Engineer: Which surface does this 92-residue minibinder cover on its target, a phasin domain-containing protein from a Deltaproteobacteria bacterium?

The target sequence is: MFAEFNNVAKEVYNNMYDHGMKSVALMEDSQKQFIALSYKAVAGVEGWNSFVQPMQEAQTQMLDMSYSAMRTASSQMKAMTDEAVNNFENTVVAAMPKAN

The starting binder is: SIIKEILVALKRHLEAMAVVSGNEQYRRAAERVLEAAGRANSPEAQDRALEEATGIIDELVRDAGPSPLELAQLANMKFFLALIRARRAAMR

The two are predicted to dock like this:
Amino acid sequence: MFAEFNNVAKEVYNNMYDHGMKSVALMEDSQKQFIALSYKAVAGVEGWNSFVQPMQEAQTQMLDMSYSAMRTASSQMKAMTDEAVNNFENTVVAAMPKAN
Amino acid sequence: SIIKEILVALKRHLEAMAVVSGNEQYRRAAERVLEAAGRANSPEAQDRALEEATGIIDELVRDAGPSPLELAQLANMKFFLALIRARRAAMR
């Protein structure tokens, strides 16, 4: 009973985490697409020149770092939550009277 | 046109903000941006659409109650819209 209830709770949490990671990907893809098209419009008739291409490259690197940091922080938070849930399970199960 | 593609990408970005935040003001803004993209069929219409999109972002900053992260996203949108508008003005 408690084990099955706890498994449902873990499933809900994992689904929330998975939804959050999909939302991060959606945000990253949409932002990168908008920025890439915006740079293309600015560099248009003249093509790439000595300042537009380095600026775009620097911004792309910053975005990659930002989204990577966001995913790392989310992963670390999930790992901490998984550990806390496992510790709670072990404590509660060990303390529970055995049922017939 | 590139301007239509940019406005469609902006619409998608605002939709992503609506999905992530649950704030439907971003989805309604996305729909208005798409409508402006649909009208952007001449150079003059493209300039009007870019101006309209900028105004929509300004409304969101004032009225949507954006979080600090959302404010950064909206500021990024405004920056690129302003850059595109300035580039087009310089080429006229």

Analyst: A mostly helical, largely hydrophobic strip from target Ser23 to Val42, with Phe34 near its middle. Binder helices 1 and 4 lie against it. All structures and binding outcomes here are computed, not measured.

Engineer: The first candidate is Arg12Glu, in helix 1, where the arginine grazes target Ser30 and Gln33. Can it out-bind the start?

Analyst: No, the prediction is a tie. The glutamate only brushes Ser30, suggesting a peripheral position. Binder Arg87 loses a hydrogen bond to the target Val42 backbone at no evident cost. The start remains the current lead.

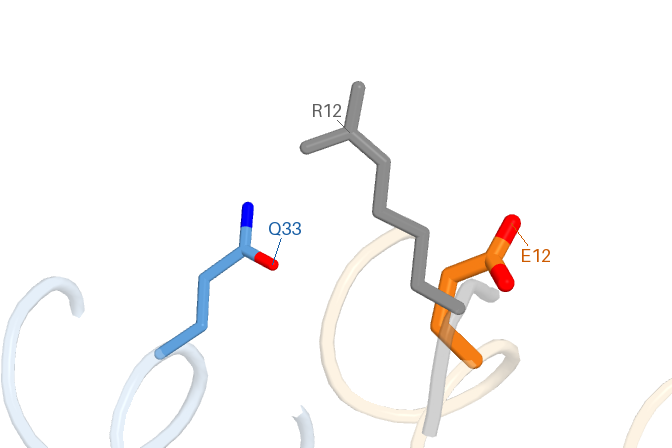
Arg12Glu near target Gln33, with the old side chain gray, the new one orange and the target's residues blue. Only one of the repeated predictions is pictured each time, with dashes for its possible hydrogen bonds; some don't hold up in repeat predictions, and the text doesn't count them.

Engineer: Asp58Ser and Asp63Glu change helix 3 residues with no lasting target contact. Would that binder hold on more firmly?

Analyst: No, about as firmly as before, by prediction. Neither replacement engages the target, which probably explains it.

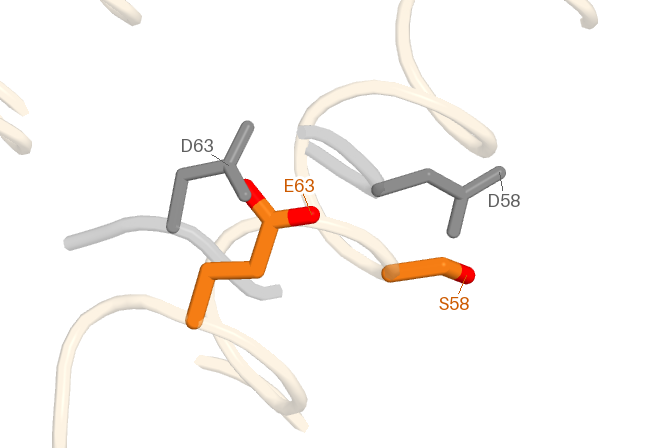
Asp58Ser and Asp63Glu, with no target residue close enough to draw.

Engineer: Binder Ile84, in helix 4, rests against target Ser38. Does Ile84Lys weaken binding?

Analyst: Yes, predicted binding falls sharply. No reliable bound arrangement emerges, possibly because a charge is costly to bury here.

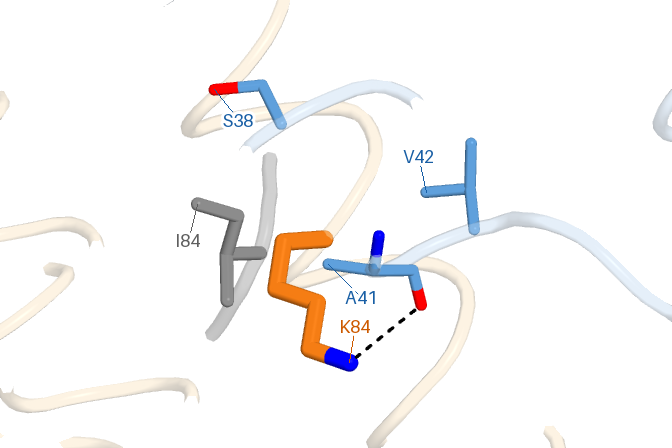
Ile84Lys beside target Ser38, Ala41 and Val42.

Engineer: Binder Val20, in helix 1, touches target Ser23 and Met27. Can Val20Tyr out-bind the current lead?

Analyst: Yes, it is predicted to. Tyrosine keeps both contacts and adds target Val24 and Met70, so its ring probably covers hydrophobic surface beyond valine's reach. Binder Leu69 also meets Met70, while binder Met17 leaves Met27. This becomes the current lead.

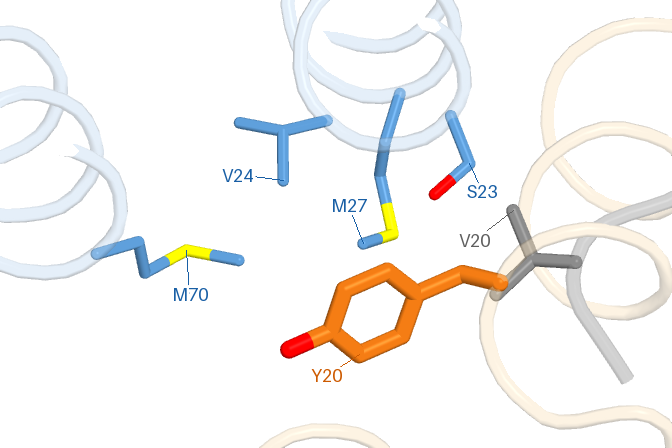
Val20Tyr with target Ser23, Val24, Met27 and Met70.

Engineer: Binder Phe80, in helix 4, sits among target Phe34, Ile35, Ser38, Tyr39 and Gln59. Would Phe80Lys give a firmer hold?

Analyst: No, the expected hold is far weaker, and the binder cannot be placed with confidence. This largely nonpolar pocket probably cannot compensate for stripping water from lysine's charge.

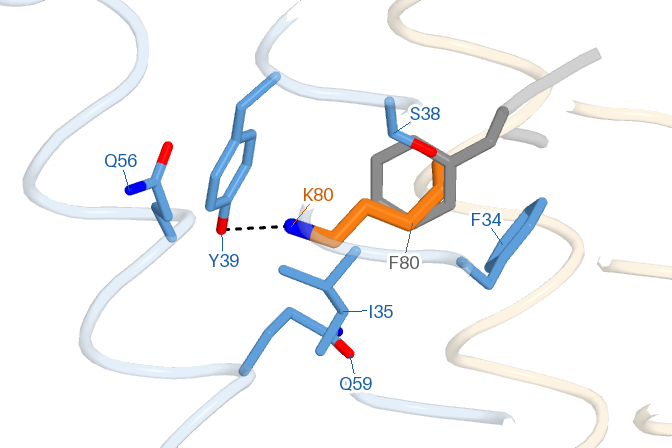
Phe80Lys among target residues including Phe34, Ile35 and Tyr39.

Engineer: Next, Asn76Glu comes with Phe80Leu in that pocket. Binder Asn76, a helical turn away, only skims target Gln31, Phe34, Ile35 and Gln59. Does the pair weaken binding?

Analyst: No, it strengthens predicted binding, and both mutations join the current lead. Glutamate hydrogen-bonds to target Gln31 and Gln59 and lies against Ile35, while leucine keeps the pocket contacts except Gln59. Glutamate's longer reach toward the two amides may help, but neither mutation is tested alone.

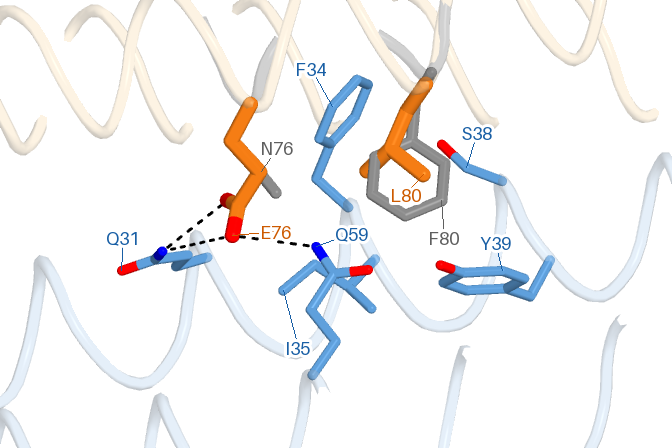
Asn76Glu and Phe80Leu with target Gln31, Phe34, Ile35, Ser38, Tyr39 and Gln59.

Engineer: Tyr20Ala removes the ring touching target Ser23, Val24, Met27 and Met70, and Glu76Asn replaces the partner of Gln31 and Gln59. Can this candidate beat the current lead?

Analyst: No, it falls short in the prediction. Alanine scarcely reaches Ser23 and Met27, and asparagine keeps only the Gln59 bond. Either loss could be responsible.

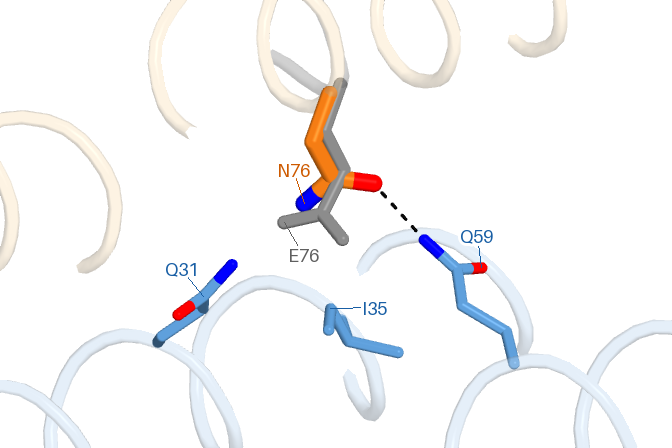
Glu76Asn with target Gln31, Ile35 and Gln59.

Engineer: In helix 4, binder Gln73 touches target Met27 and hydrogen-bonds to Gln31 and Tyr67, while binder Met77 touches target Phe34. Would Gln73Leu with Met77Gln grip more firmly?

Analyst: No, the modelled grip is about the same, so neither is kept. Leucine retains Met27 and glutamine retains Phe34. The lost hydrogen bonds may be worth little more than bonds to water, though the mutations could offset each other.

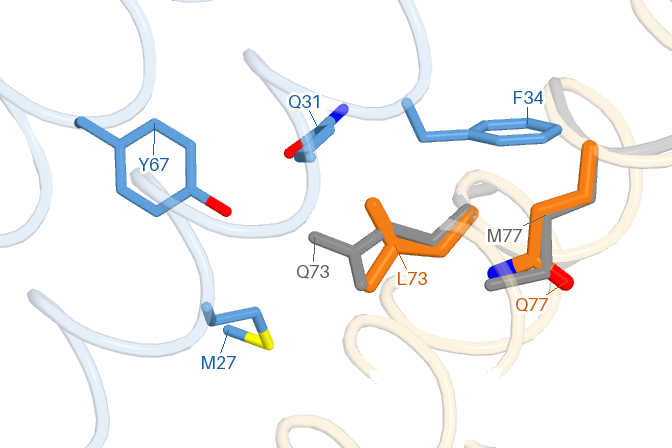
Gln73Leu and Met77Gln with target Met27, Gln31, Phe34 and Tyr67.

Engineer: Binder Glu5, in helix 1, leans on target Leu37, and binder Leu80 contacts target Phe34, Ile35, Ser38 and Tyr39. Does Glu5Gln with Leu80Val weaken binding?

Analyst: Yes, it is predicted to. Glutamine hardly meets Leu37, and valine loses Ile35 and Tyr39. Valine may be too short for the pocket, but its effect is not isolated.

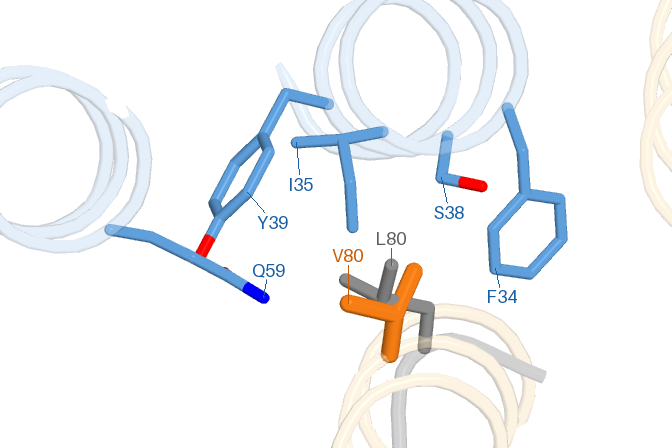
Leu80Val with target Phe34, Ile35, Ser38, Tyr39 and Gln59.

Engineer: In helix 1, binder His13 touches target Met27 and hydrogen-bonds to Ser30 and the Gln31 backbone. Binder Ala16 touches target Leu26 and Met27. Can His13Thr with Ala16Met out-bind the current lead?

Analyst: No, its computed binding falls short. Threonine bonds to the Ser30 and Gln31 backbones but loses Met27, and methionine gains no new partner. Binder Glu76 also loses its bond to target Gln59, so the pair may shift how the helices sit.

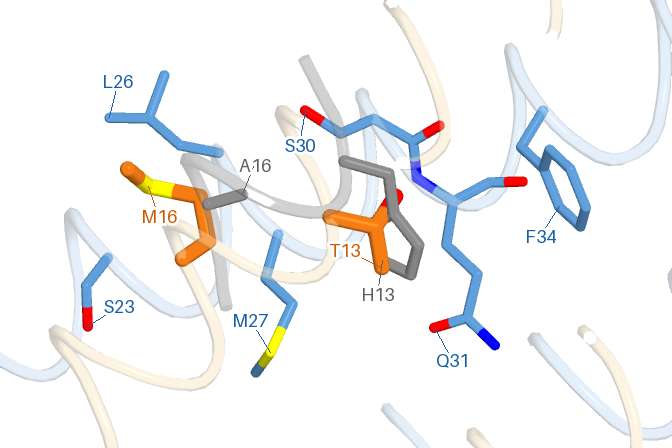
His13Thr and Ala16Met near target residues including Leu26, Met27, Ser30 and Gln31.

Engineer: Would replacing that same histidine alone, with His13Gln, make the hold firmer?

Analyst: No, less firm, by prediction. Glutamine still touches target Ser30 and Gln31 but loses both hydrogen bonds and the Met27 contact. Histidine's rigid ring seems to combine packing with well-placed polar atoms.

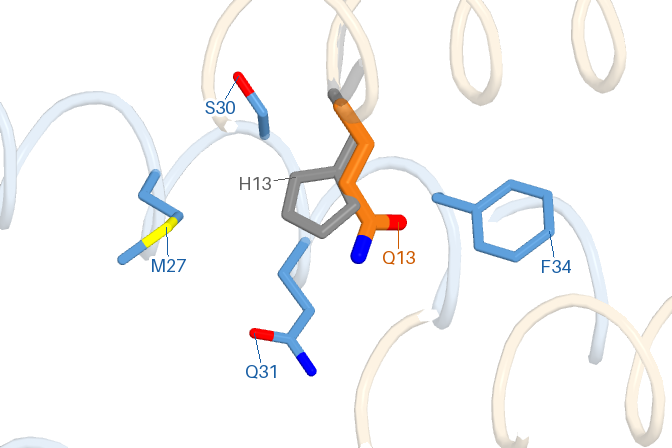
His13Gln with target Met27, Ser30, Gln31 and Phe34.

Engineer: Does Met77Trp, replacing the methionine against target Phe34, weaken binding?

Analyst: Yes, severely in the prediction. There is no trustworthy complex to read contacts from, but the bulky, rigid indole may not fit where a flexible chain does.

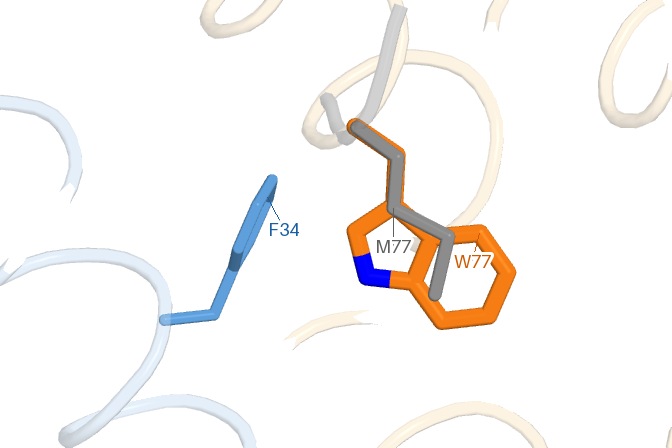
Met77Trp beside target Phe34.

Engineer: Binder Leu83, in helix 4, contacts target Val42 and Trp48. Can Leu83Ile outdo the current lead?

Analyst: No, they tie in predicted binding, and leucine stays. Isoleucine keeps Val42 and trades Trp48 for target Tyr39, apparently an even exchange of aromatic neighbors.

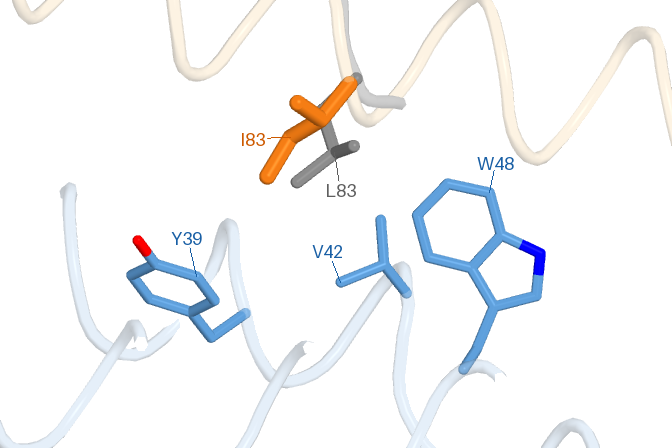
Leu83Ile with target Tyr39, Val42 and Trp48.

Engineer: Would Leu80Thr, replacing the leucine against target Phe34, Ile35, Ser38 and Tyr39, hold more firmly?

Analyst: No, it is expected to hold less firmly. Of those four, threonine keeps only Phe34. It adds a hydrogen bond to target Gln59, which apparently cannot repay the lost hydrophobic packing.

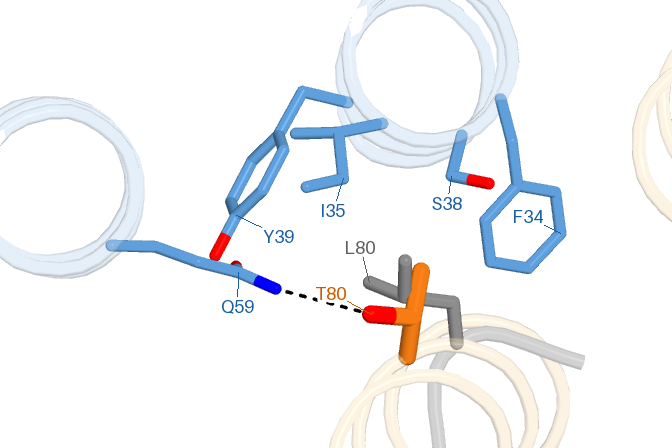
Leu80Thr with target Phe34, Ile35, Ser38, Tyr39 and Gln59.

Engineer: Binder Ala9, in helix 1, lies against target Phe34. Does Ala9Leu weaken binding?

Analyst: Yes, modelled binding weakens. Leucine keeps Phe34 and adds target Gln33 and Leu37, so its own contacts don't explain the drop. Binder Ala16 loses target Leu26, hinting that the extra bulk displaces the helix.

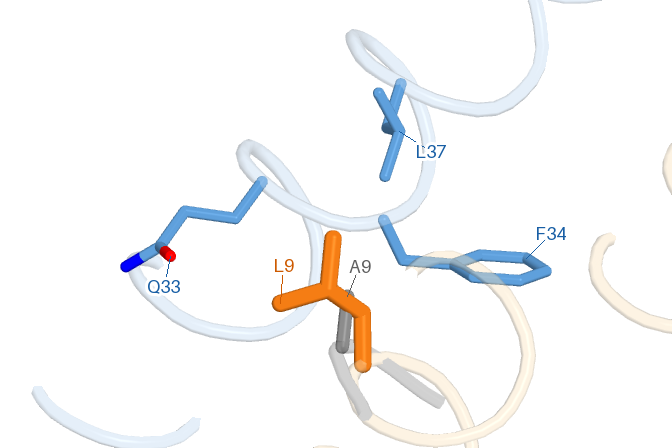
Ala9Leu with target Gln33, Phe34 and Leu37.

Engineer: Binder Arg87, late in helix 4, now touches target Val42 and the loop residue Val45. Can Arg87Ala out-bind the current lead?

Analyst: Yes, it can, by prediction, and it is carried forward. Alanine meets target Val42 and Trp48, binder Leu83 gains target Met55, and binder Met91 gains target Val45. Removing a long, charged chain probably lets this end of the helix settle closer.

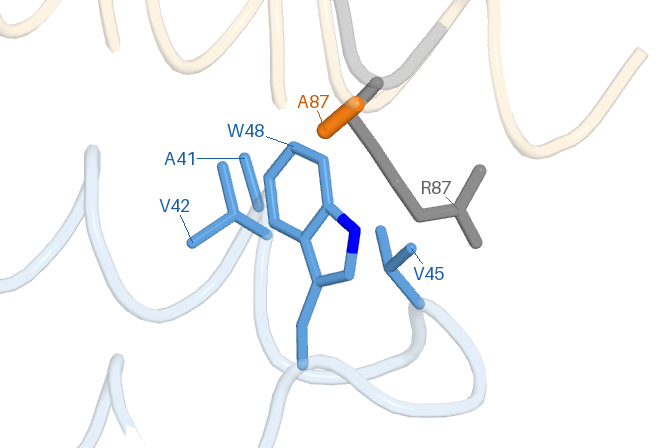
Arg87Ala with target Ala41, Val42, Val45 and Trp48.

Engineer: Binder Ile6, in helix 1, contacts target Phe34, Leu37 and Ser38. Would Ile6Val tighten the hold?

Analyst: No, the predicted hold is about as firm, so isoleucine stays. Valine loses Ser38 but keeps the two hydrophobic partners, which may matter more.

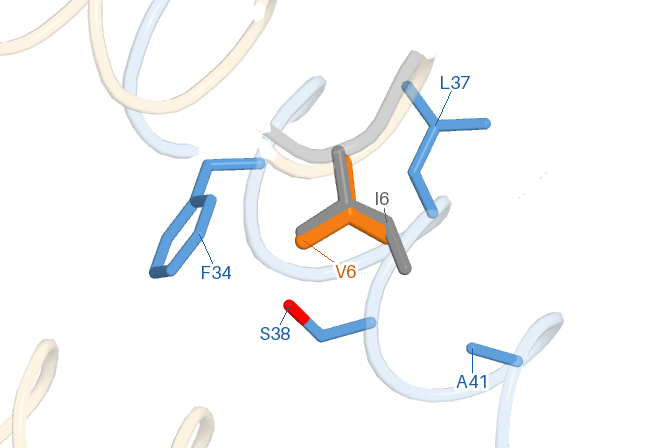
Ile6Val with target Phe34, Leu37, Ser38 and Ala41.

Engineer: Back at the methionine touching target Phe34, does Met77Gln alone weaken binding?

Analyst: No, computed binding looks unaffected, and the current lead stands. Glutamine keeps Phe34, probably because it resembles methionine in size and flexibility. Binder His13 loses its bond to target Ser30 and its Met27 contact, so those losses alone may not explain the earlier His13Gln result.

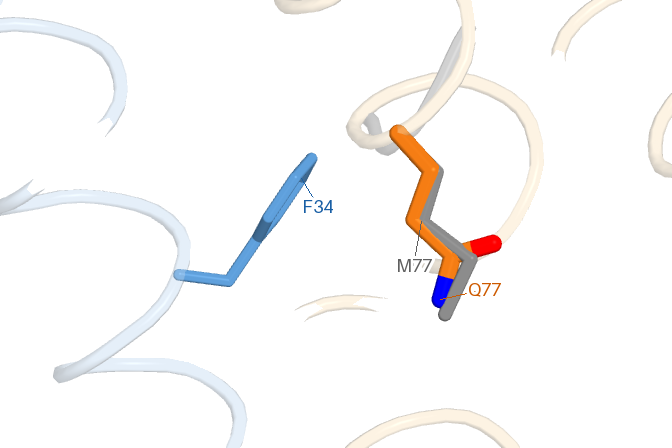
Met77Gln beside target Phe34.

Engineer: In helix 4, binder Leu69 touches target Met70, and binder Ala87 touches target Val42 and Trp48. Can Leu69Val with Ala87Leu beat the current lead?

Analyst: No, it is predicted to fall far short. Valine makes no lasting target contact. Leucine adds target Val45, but binder Leu83 loses target Met55. Lost reach at 69, renewed bulk at 87, or both could be the cause.

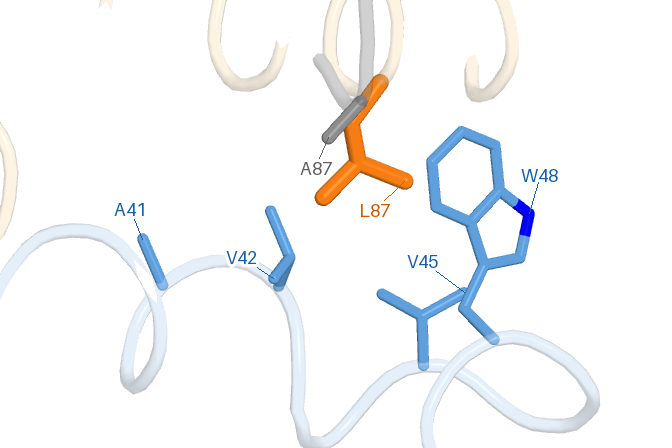
Ala87Leu with target Ala41, Val42, Val45 and Trp48.

Engineer: Which candidate ranks highest overall?

Analyst: The one carrying Val20Tyr, Asn76Glu, Phe80Leu and Arg87Ala. Its predicted binding is far better than the start's, and its interface is modelled with confidence.

Its sequence is: SIIKEILVALKRHLEAMAVYSGNEQYRRAAERVLEAAGRANSPEAQDRALEEATGIIDELVRDAGPSPLELAQLAEMKFLLALIRAARAAMR

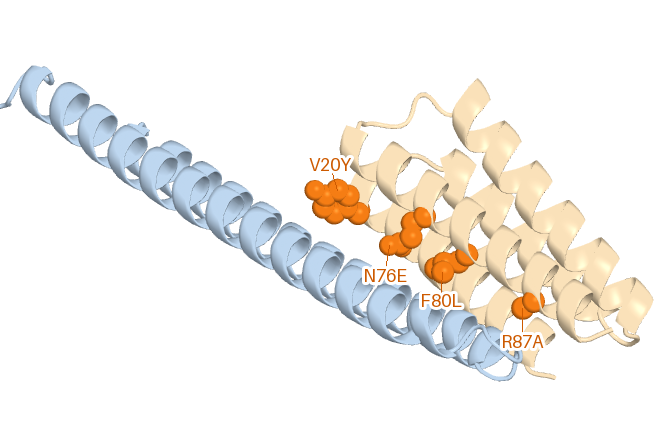
The whole final complex, with the target pale blue, the binder pale orange and side chains that differ from the start as orange spheres.

Engineer: So what does this target want from a binder?

Analyst: The predictions favor two helices with closely fitted, mostly hydrophobic faces. Binder Ile6, Ala9, Leu10, Met77 and Leu80 surround target Phe34, with binder Ile84 against target Ser38. At one end, they favor a large aromatic at binder position 20, over target Val24 and Met27. At the other, they favor a small residue at 87, against target Val42 and Trp48.

Polar groups are favored where they have partners: histidine at binder position 13, beside target Ser30 and Gln31, and glutamate at 76, bridging target Gln31 and Gln59, though its gain comes together with leucine at 80. Conservative swaps at binder positions 6, 77 and 83 look tolerated.

In the binder, the predictions argue against lysine at 80 or 84, a short polar residue at 80, and extra bulk at 9 or 77. They favor side chains sized to their sites, since an added contact or hydrogen bond does not always mean better predicted binding.